The starting design was a 63-residue minibinder with four strands and a helix, modelled against an electron transfer flavoprotein alpha/beta-subunit N-terminal domain-containing protein.

Target sequence: MTELNIVALVSIGAHPASGRPRRAEQDARAVELGLCLSGPRLQVLHAGDPHAEALRGYLGMGLERLSVLEQPAGADALPALAEHLRDSRAQLVLTGSQAETGEGSGMLPFLLAERLGWPLVVGLAEVEKVEDGSAQVLQALPRGQRRRLRVRLPFVASVDNAAPVARQSAFGPARRGEIEAHEVEVVDDPLLAEDSLQPARPRPKRLKVIKAKTGAERMKAATAKASGGTGQVLKDLSAEAGAEAIFKLLREEGVIR

Starting binder: DDEIRFLTQLENNGRTIKVFLYKGKLYFYDEKSGRVYVIVPRDDDEEFFKAVIELLKFIFSSN

Modelled complex:
């Protein structure tokens, strides 16, 4: 057990057969790793509805407390999470590798790491030791292989399926656990620098883009399956050649002319 | 437009960089450093291309 200040981020999952809200299994795996590393000192954090019954599934893992940054359904969790974590003493932020609900799932660890300016480990399987302001970790790779990395604290990690399986949620602890709600300011208003600075790109009022349905089946796999996914690997390119290859792809996607 | 789109993976001297598009922005993940970079597309394609080149030069020259 290490003396890290660890925060595990959790979301509301959906049972694959019934669609009922539940403890998200990949987020539960992040909680399990956090418990193995810091025990009762682990902080568990959610941004959303503090009354969501599925949060009790995490408390049932033996957590006395779960914090919620209270915000409306559908609000972007990233601003609230980043602001909270930046002001915290968190040294390691754990996420699940894939969300069970919501658009843009799988991107949270990337967006959070970028916004905080912290390193990101995708596919964390184990934290071996912590010394000299850094952690030695094992990153899961395809075919059961692992890569040892040394990462400066603080960092963000998405937890891999190679990490310990989440313990069962027990009803007694789940009912007794405390959910602490914290009001936060929803940030996508006047200080949304990116939106307010973005030059207008008039979009034709083309009806609805129905992409929301296809994103889950294709693009989540691209990020989560990076270790085993398809996608062209371009080797030994100069920066110029790499940029040319990227621009070719952007043209094929219609992003640029 | 909330969909992530993986574009490509670049490898240079054992360094792996994953490149993807999300919400109109270009993201680069350098597996060696663990750093995530973002480039917002520019109206001028030449400036955008130059920014991508300069980021890749920076990443490739980093330890």
């Amino acid at each position: 057990m290490t003396e890290l200040n660890i925060v595990a981020l959790v979301s509301i999952g959906a049972h694959p057969a019934s669609g009922r809200p539940r403890r998200a299994e990949q987020d539960a795996r992040a909680v399990e790793l956090g418990l193995c590393l810091s025990g009762p000192r682990l902080q568990v954090l959610h941004a959303g509805d503090p009354h969501a019954e599925a949060l009790r599934g995490y408390l049932g893992m033996g957590l006395e407390r779960l914090s919620v940054l209270e915000q409306p359904a559908g609000a972007d969790a990233l601003p609230a999470l980043a602001e909270h974590l930046r002001d915290s003493r968190a040294q390691l932020v754990l996420t699940g590798s894939q969300a069970e609900t919501g658009e843009g799932s799988g991107m949270l660890p990337f967006l959070l790491a970028e916004r905080l300016g912290w390193p990101l480990v995708v596919g964390l399987a184990e934290v071996e030791k912590v010394e000299d302001g850094s952690a030695q970790v094992l990153q899961a790779l395809p075919r059961g292989q692992r890569r040892r990395l040394r990462v400066r604290l603080p960092f963000v990690a998405s937890v891999d399926n190679a990490a310990p399986v989440a313990r069962q949620s027990a009803f007694g602890p789940a009912r007794r656990g405390e959910i602490e709600a914290h009001e936060v300011e929803v940030v996508d208003d006047p200080l949304l620098a990116e939106d307010s600075l973005q030059p207008a790109r008039p979009r034709p009022k083309r009806l609805k883009v129905i992409k929301a349905k296809t994103g889950a089946e294709r693009m989540k796999a691209a990020t989560a399956k990076a270790s085993g996914g398809t996608g062209q690997v371009l080797k030994d390119l100069s920066a110029e050649a790499g940029a040319e290859a990227i621009f070719k792809l952007l043209r094929e996607e219609g992003v640029i002319r | 437009d909330d969909e992530i789109r993986f574009l490509t993976q670049l490898e240079n001297n054992g360094r792996t960089i994953k490149v993807f598009l999300y919400k109109g922005k270009l993201y680069f993940y350098d597996e060696k450093s663990g750093r995530v970079y973002v480039i917002v597309p520019r109206d001028d394609d030449e400036e955008f291309f130059k920014a991508v080149i300069e980021l890749l030069k920076f990443i490739f020259s980093s330890n």

All structures and binding effects described here were computed, and none was measured. Residues numbered up to 63 are the binder's, and higher numbers are the target's.

The binder's first strand paired with the target backbone from Gln232 to Asp236, while its fourth paired with Leu120. Its sheet covered Met107, Phe110 and Leu111, and its helix lay along the target helix running from Ala239 to Leu250. Each new design was compared with the parent sequence, the best one so far.

## Design 1: position 28

With tyrosine in place of Phe28, the design scored below the parent sequence and was dropped. This third-strand phenylalanine had rested against target Ile246. The added hydroxyl may have suited that nonpolar spot poorly, but the variant could not be placed reliably, so its contacts were unknown.

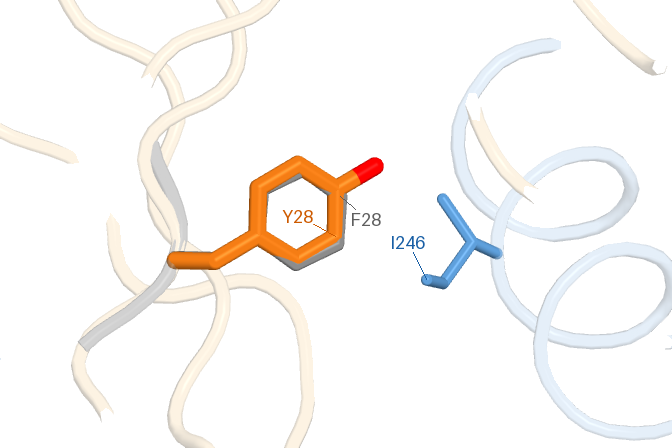
Tyrosine in place of Phe28 near Ile246, overlaid on the earlier pose, with the old side chain gray, the new one orange and target residues blue. In every panel, a dashed line is a polar contact in that particular model; only those that persist from model to model count as bonds in the text.

## Design 2: positions 2, 3 and 53

Asparagine in place of Asp2, arginine in place of Glu3 and valine in place of Ile53 together outperformed the parent sequence in silico. Arg3 formed a new salt bridge with target Glu103, while position 2 still had no stable partner. In the helix, the smaller Val53 kept Glu240 but lost Ala243. The binder shifted, adding a backbone hydrogen bond between Leu7 and Gly231. No single substitution could be credited, and all three were carried forward.

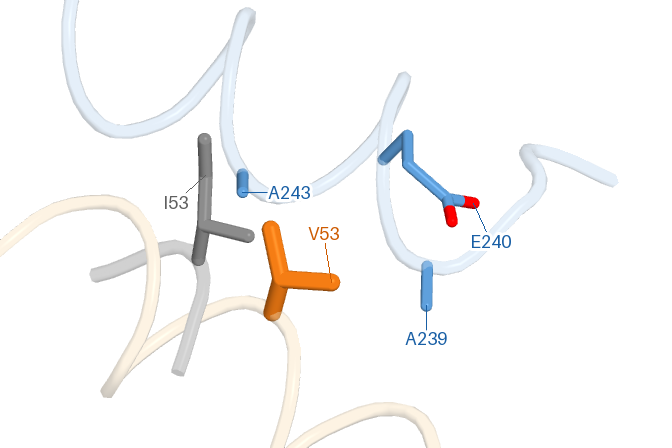
Valine in place of Ile53, beside target Ala239, Glu240 and Ala243.

## Design 3: position 34

Leucine in place of Gly34 made the design far more likely to bind, by the model. Glycine had offered only fourth-strand backbone pairing with target Leu120. Leucine kept that pairing and reached Pro119, Leu149 and Val151. Covering this hydrophobic patch probably outweighed the loss of the Glu31 salt bridge to Arg147. This became the parent sequence.

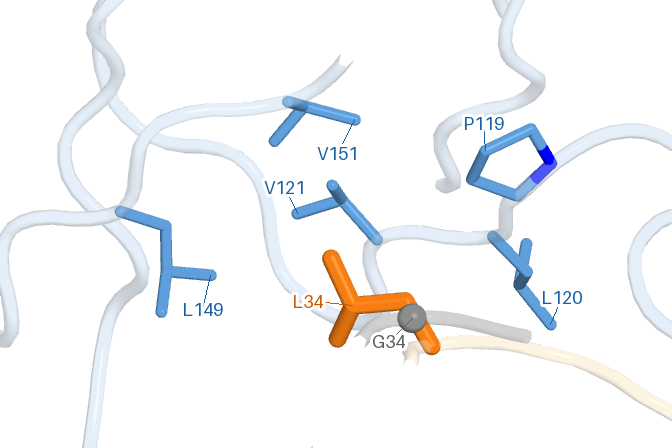
Leucine in place of Gly34, among target Pro119, Leu120, Leu149 and Val151.

## Design 4: positions 20, 27, 34 and 38

Valine in place of Phe20, lysine in place of Tyr27, phenylalanine in place of Leu34 and arginine in place of Val38 scored far below the parent sequence. In the shifted pose, Phe34 touched only Leu149 and no longer paired with Leu120. Val20 traded Phe110 for Met107, which Lys27 lost. Both new positive side chains formed salt bridges with Glu114, apparently too little compensation for the disrupted packing.

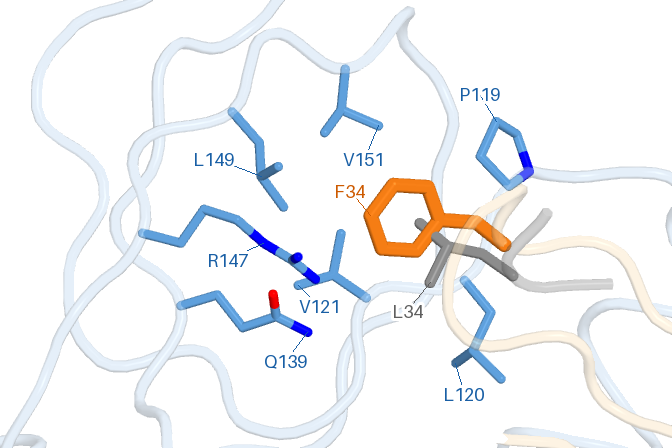
Phenylalanine in place of Leu34, near target Pro119, Leu120, Leu149 and Val151.

## Design 5: positions 21, 22, 48 and 57

This design combined phenylalanine in place of both Leu21 and Tyr22, arginine in place of Phe48 and valine in place of Lys57. It underperformed badly in silico. On the second strand, Phe21 added Val255 and Phe22 kept the tyrosine's partners. The losses lay along the helix: Arg48 gave up Phe247, Leu250 and Ile256, Val57 could not form the Glu240 salt bridge, and Phe49 and Val52 slipped off Ala243. Disturbed helix packing was a plausible cause.

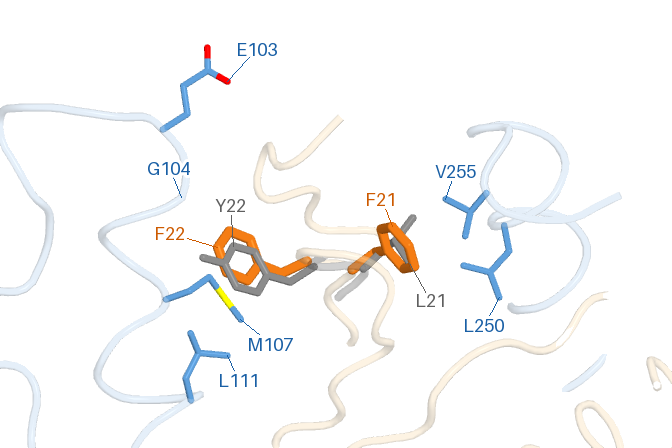
Phenylalanine in place of Leu21 and Tyr22, with target Met107, Leu111, Leu250 and Val255.

## Design 6: position 1

Asparagine in place of Asp1 scored level with the parent sequence and was not kept. Neither residue held a lasting contact, so the charge at this tip of the binder seemed unimportant.

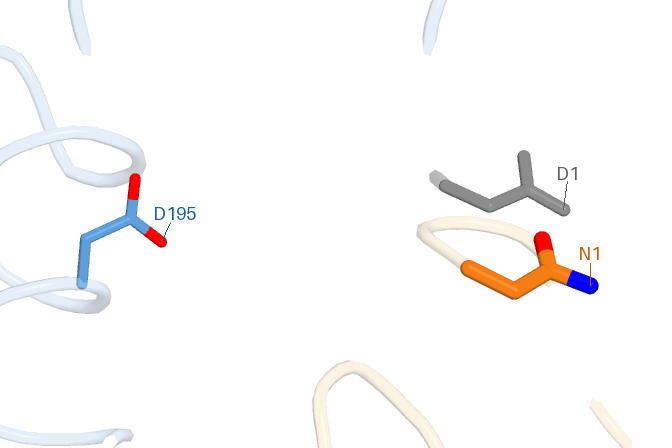
Asparagine in place of Asp1, shown with target Asp195.

## Design 7: positions 1, 29 and 45

Histidine in place of Asp1, methionine in place of Tyr29 and asparagine in place of Asp45 left the design much less likely to bind, by the model. Positions 1 and 45 stayed marginal. Tyr29, on the third strand, had contacted Phe110, Leu120 and Val122 and hydrogen-bonded to the Leu120 backbone. Methionine reached only Met107 and Phe110, and the binder moved, making this substitution the likeliest cause.

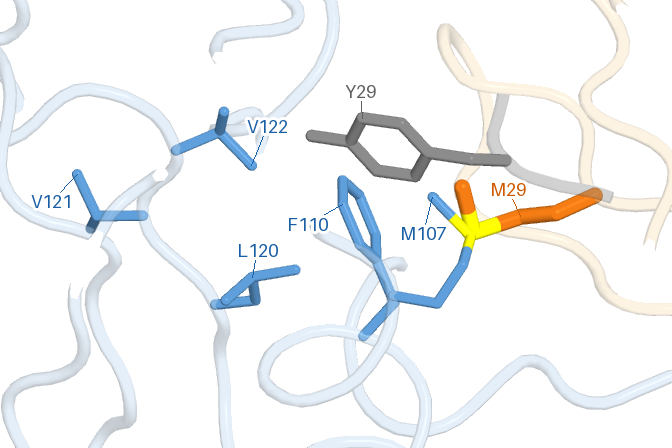
Methionine in place of Tyr29, near target Met107, Phe110, Leu120 and Val122.

## Design 8: position 24

With methionine in place of Gly24, the design scored about the same, and the parent sequence stayed. This previously unengaged loop position now touched Leu191 and Val255, while Val52 lost Phe247. Extra hydrophobic contact here brought no net predicted benefit.

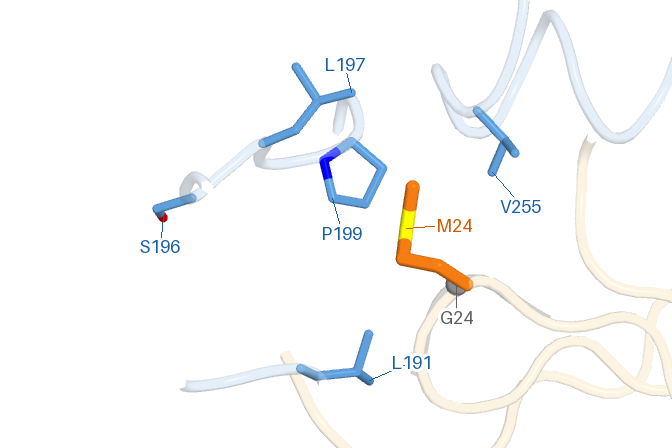
Methionine in place of Gly24, beside target Leu191 and Val255.

## Design 9: positions 5, 31 and 45

Lysine in place of Arg5, aspartate in place of Glu31 and proline in place of Asp45 performed much like the parent sequence in silico and were not kept. Lysine preserved the positive charge and the Glu253 salt bridge. Position 31 went from grazing Arg147 to bonding with it through the backbone, and Pro45 remained at the interface's edge.

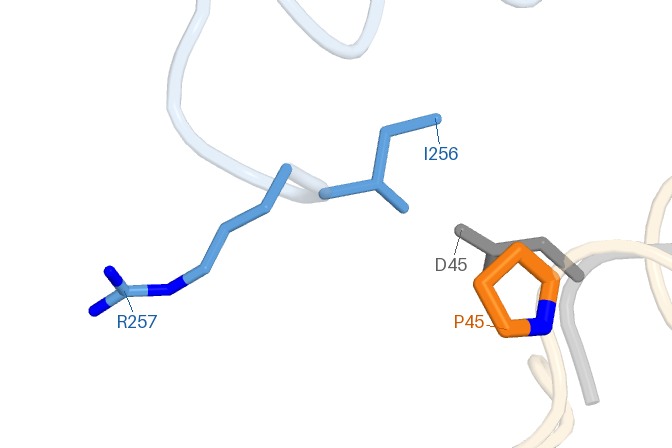
Proline in place of Asp45, near target Ile256 and Arg257.

## Design 10: position 29

Isoleucine in place of Tyr29 scored far below the parent sequence. It kept Phe110 but lost Leu120, Val122 and the hydrogen bond, and the pose shifted. This lone substitution suggested that hydrophobicity was not enough: the site seemed to need tyrosine's reach, ring or hydroxyl, consistent with the methionine result.

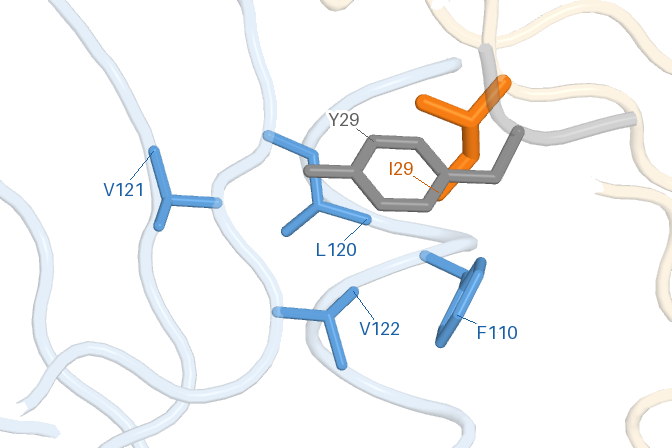
Isoleucine in place of Tyr29, with target Phe110, Leu120 and Val122.

## Design 11: positions 31, 38, 57 and 58

Tryptophan in place of Glu31, arginine in place of both Val38 and Phe58, and aspartate in place of Lys57 left predicted binding essentially unchanged. Trp31 gained Val122 and a backbone hydrogen bond with Arg147, and Arg38 added a salt bridge to Glu114. Asp57 lost the bridge to Glu240, while position 58 stayed out of contact. Gains and losses may have cancelled, and the parent sequence stood.

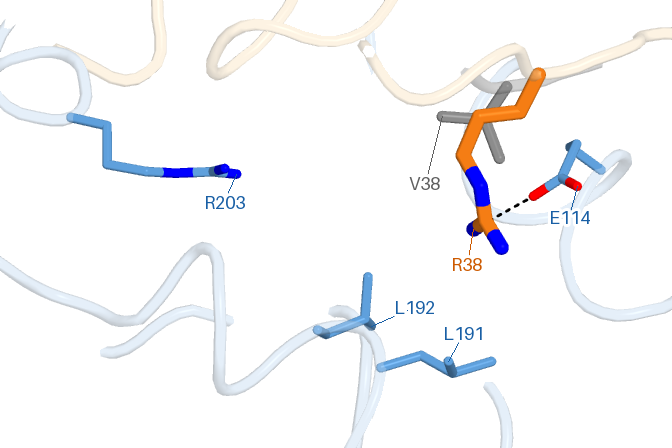
Arginine in place of Val38, beside target Glu114.

## Design 12: positions 40, 52 and 54

Tryptophan in place of Val40, tyrosine in place of Val52 and leucine in place of Glu54 underperformed by a wide margin in silico. Trp40 lost a faint contact with Arg203, and Leu54 lost Ile210. Tyr52 added Ile246 and Leu250 to valine's partners, Ala243 and Phe247. It may have crowded the space between the helices, though the contacts alone did not explain the drop.

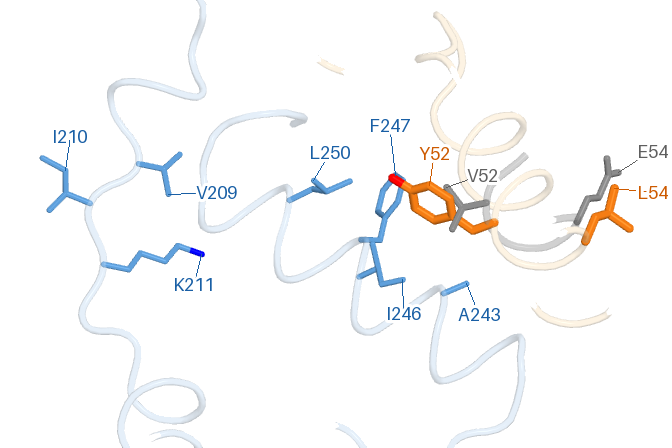
Tyrosine in place of Val52 and leucine in place of Glu54, with target Ile210, Ala243, Ile246, Phe247 and Leu250.

## Design 13: positions 4, 23, 25 and 54

Glycine in place of Ile4, arginine in place of both Lys23 and Lys25, and aspartate in place of Glu54 scored on a par with the parent sequence. Arg23 kept the loop's Glu103 salt bridge and added Asp189 and Leu191. That may have offset Gly4's weaker contact with Ser105 and Met107, Asp54's loss of Ile210 and Arg25's loss of a glancing touch on Leu192. None was carried forward.

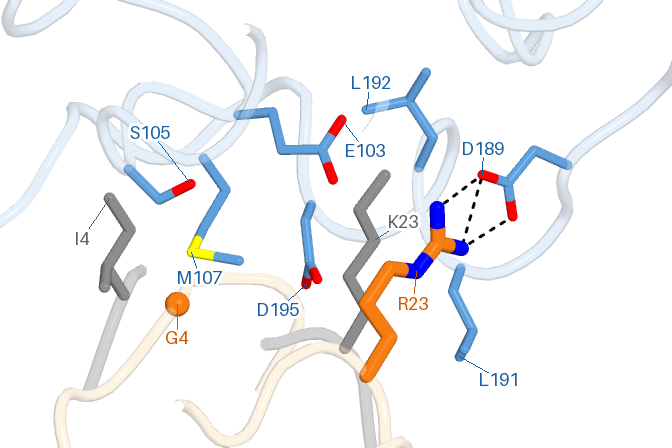
Arginine in place of Lys23 and glycine in place of Ile4, near target Glu103, Ser105, Met107, Asp189 and Leu191.

## Design 14: positions 12, 18, 23 and 31

Lysine in place of Asn12, phenylalanine in place of Lys18, arginine in place of Lys23 and aspartate in place of Glu31 scored above the parent sequence. Lys12 kept the hydrogen bond to the Leu237 backbone and added contact with the acidic Asp236. Phe18 gave an idle second-strand position a nonpolar partner, Ala216. Arg23 exchanged Glu103 for Asp189 and Leu191, while Tyr22 hydrogen-bonded to Glu103 in the shifted pose. Asp31 again bonded to Arg147.

Arg23 and Asp31 had each appeared in neutral designs, which hinted at a role for Lys12 or Phe18 without isolating either. All four were carried forward.

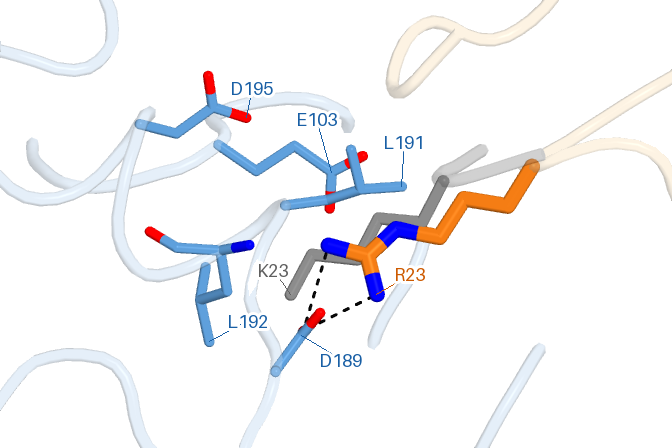
Arginine in place of Lys23, with target Glu103, Asp189 and Leu191.

## Design 15: positions 11, 35, 37 and 48

With lysine in place of both Glu11 and Arg35, phenylalanine in place of Tyr37 and tryptophan in place of Phe48, binding became far less likely, by the model. The binder adopted a different pose. Lys11 lost the backbone pairing with Leu234 and Asp236, Lys35 left Gly117 and Pro119, and Phe37 moved to Glu253 and Val255. Trp48 abandoned Phe247, Leu250 and Ile256. So broad a rearrangement could not be traced to one substitution.

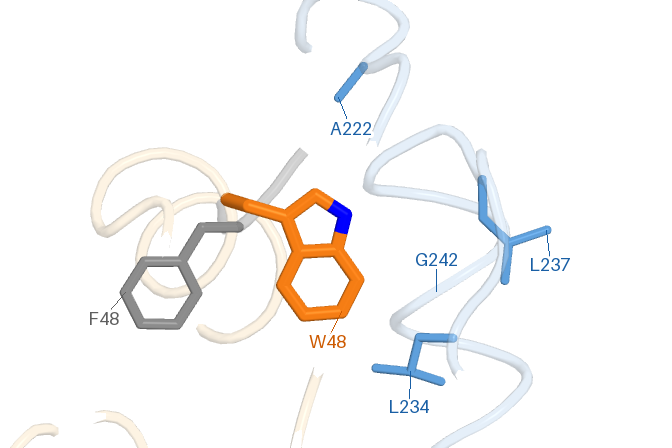
Tryptophan in place of Phe48, near target Leu237 and Gly242, with the old binder overlaid on the new pose.

## Design 16: positions 5, 46 and 48

Lysine in place of Arg5, glycine in place of Glu46 and serine in place of Phe48 matched the parent sequence in silico and were not kept. Lys5 retained the Glu253 salt bridge, and position 46 had no partner before or after. Ser48 only brushed Phe247, but Pro41 and Asp43 picked up Leu250 and Ile256, perhaps covering for the missing ring.

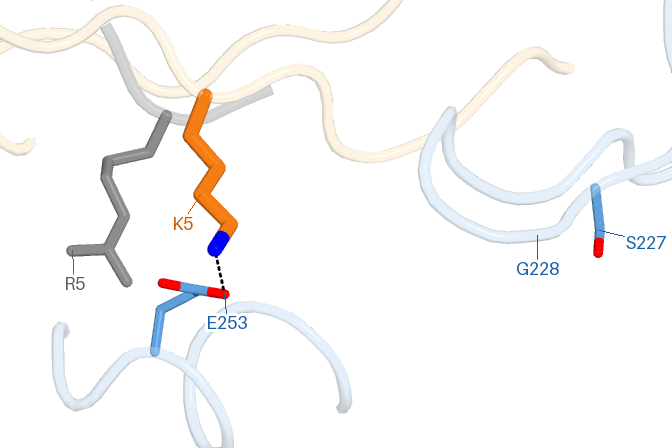
Lysine in place of Arg5, beside target Glu253.

## What the predictions favor

Design 14 was the best overall, scoring far above the start with a confidently predicted interface. It carried Asn2, Arg3, Lys12, Phe18, Arg23, Asp31, Leu34 and Val53.

Final binder: DNRIRFLTQLEKNGRTIFVFLYRGKLYFYDDKSLRVYVIVPRDDDEEFFKAVVELLKFIFSSN

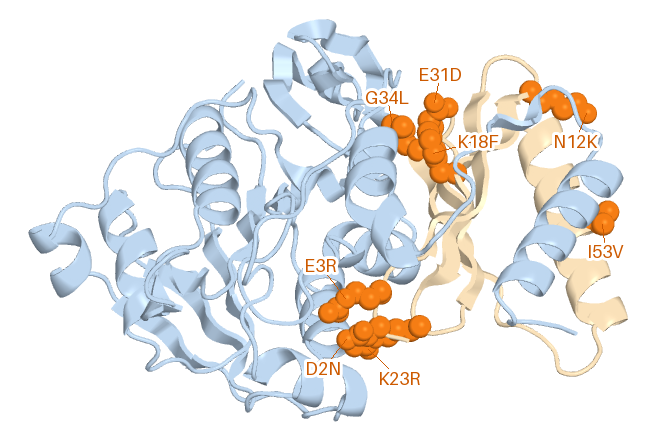
The final complex, with the target pale blue, the binder pale orange and side chains that differ from the start as orange spheres.

The predictions favored a binder whose first strand paired with target Gln232 to Asp236 and whose fourth paired with Leu120. Single substitutions gave the clearest side-chain preferences: leucine at 34 against Pro119, Leu149 and Val151; tyrosine at 29 across Phe110, Leu120 and Val122; and phenylalanine at 28 against Ile246.

Less directly, they favored aromatics at 20 and 27 over the Met107 to Leu111 surface, and a compact hydrophobic residue at 52 against Ala243 and Phe247. Positive side chains at 3, 5 and 23 suited the acidic rim, finally meeting Asp195, Glu253 and Asp189, although extra salt bridges did not reliably help.

The choices to avoid were tyrosine at 28, isoleucine or probably methionine at 29, and a return to glycine at 34. Phenylalanine at 34, tyrosine at 52 and arginine or tryptophan at 48 also warranted caution, having appeared only in combinations that scored far lower.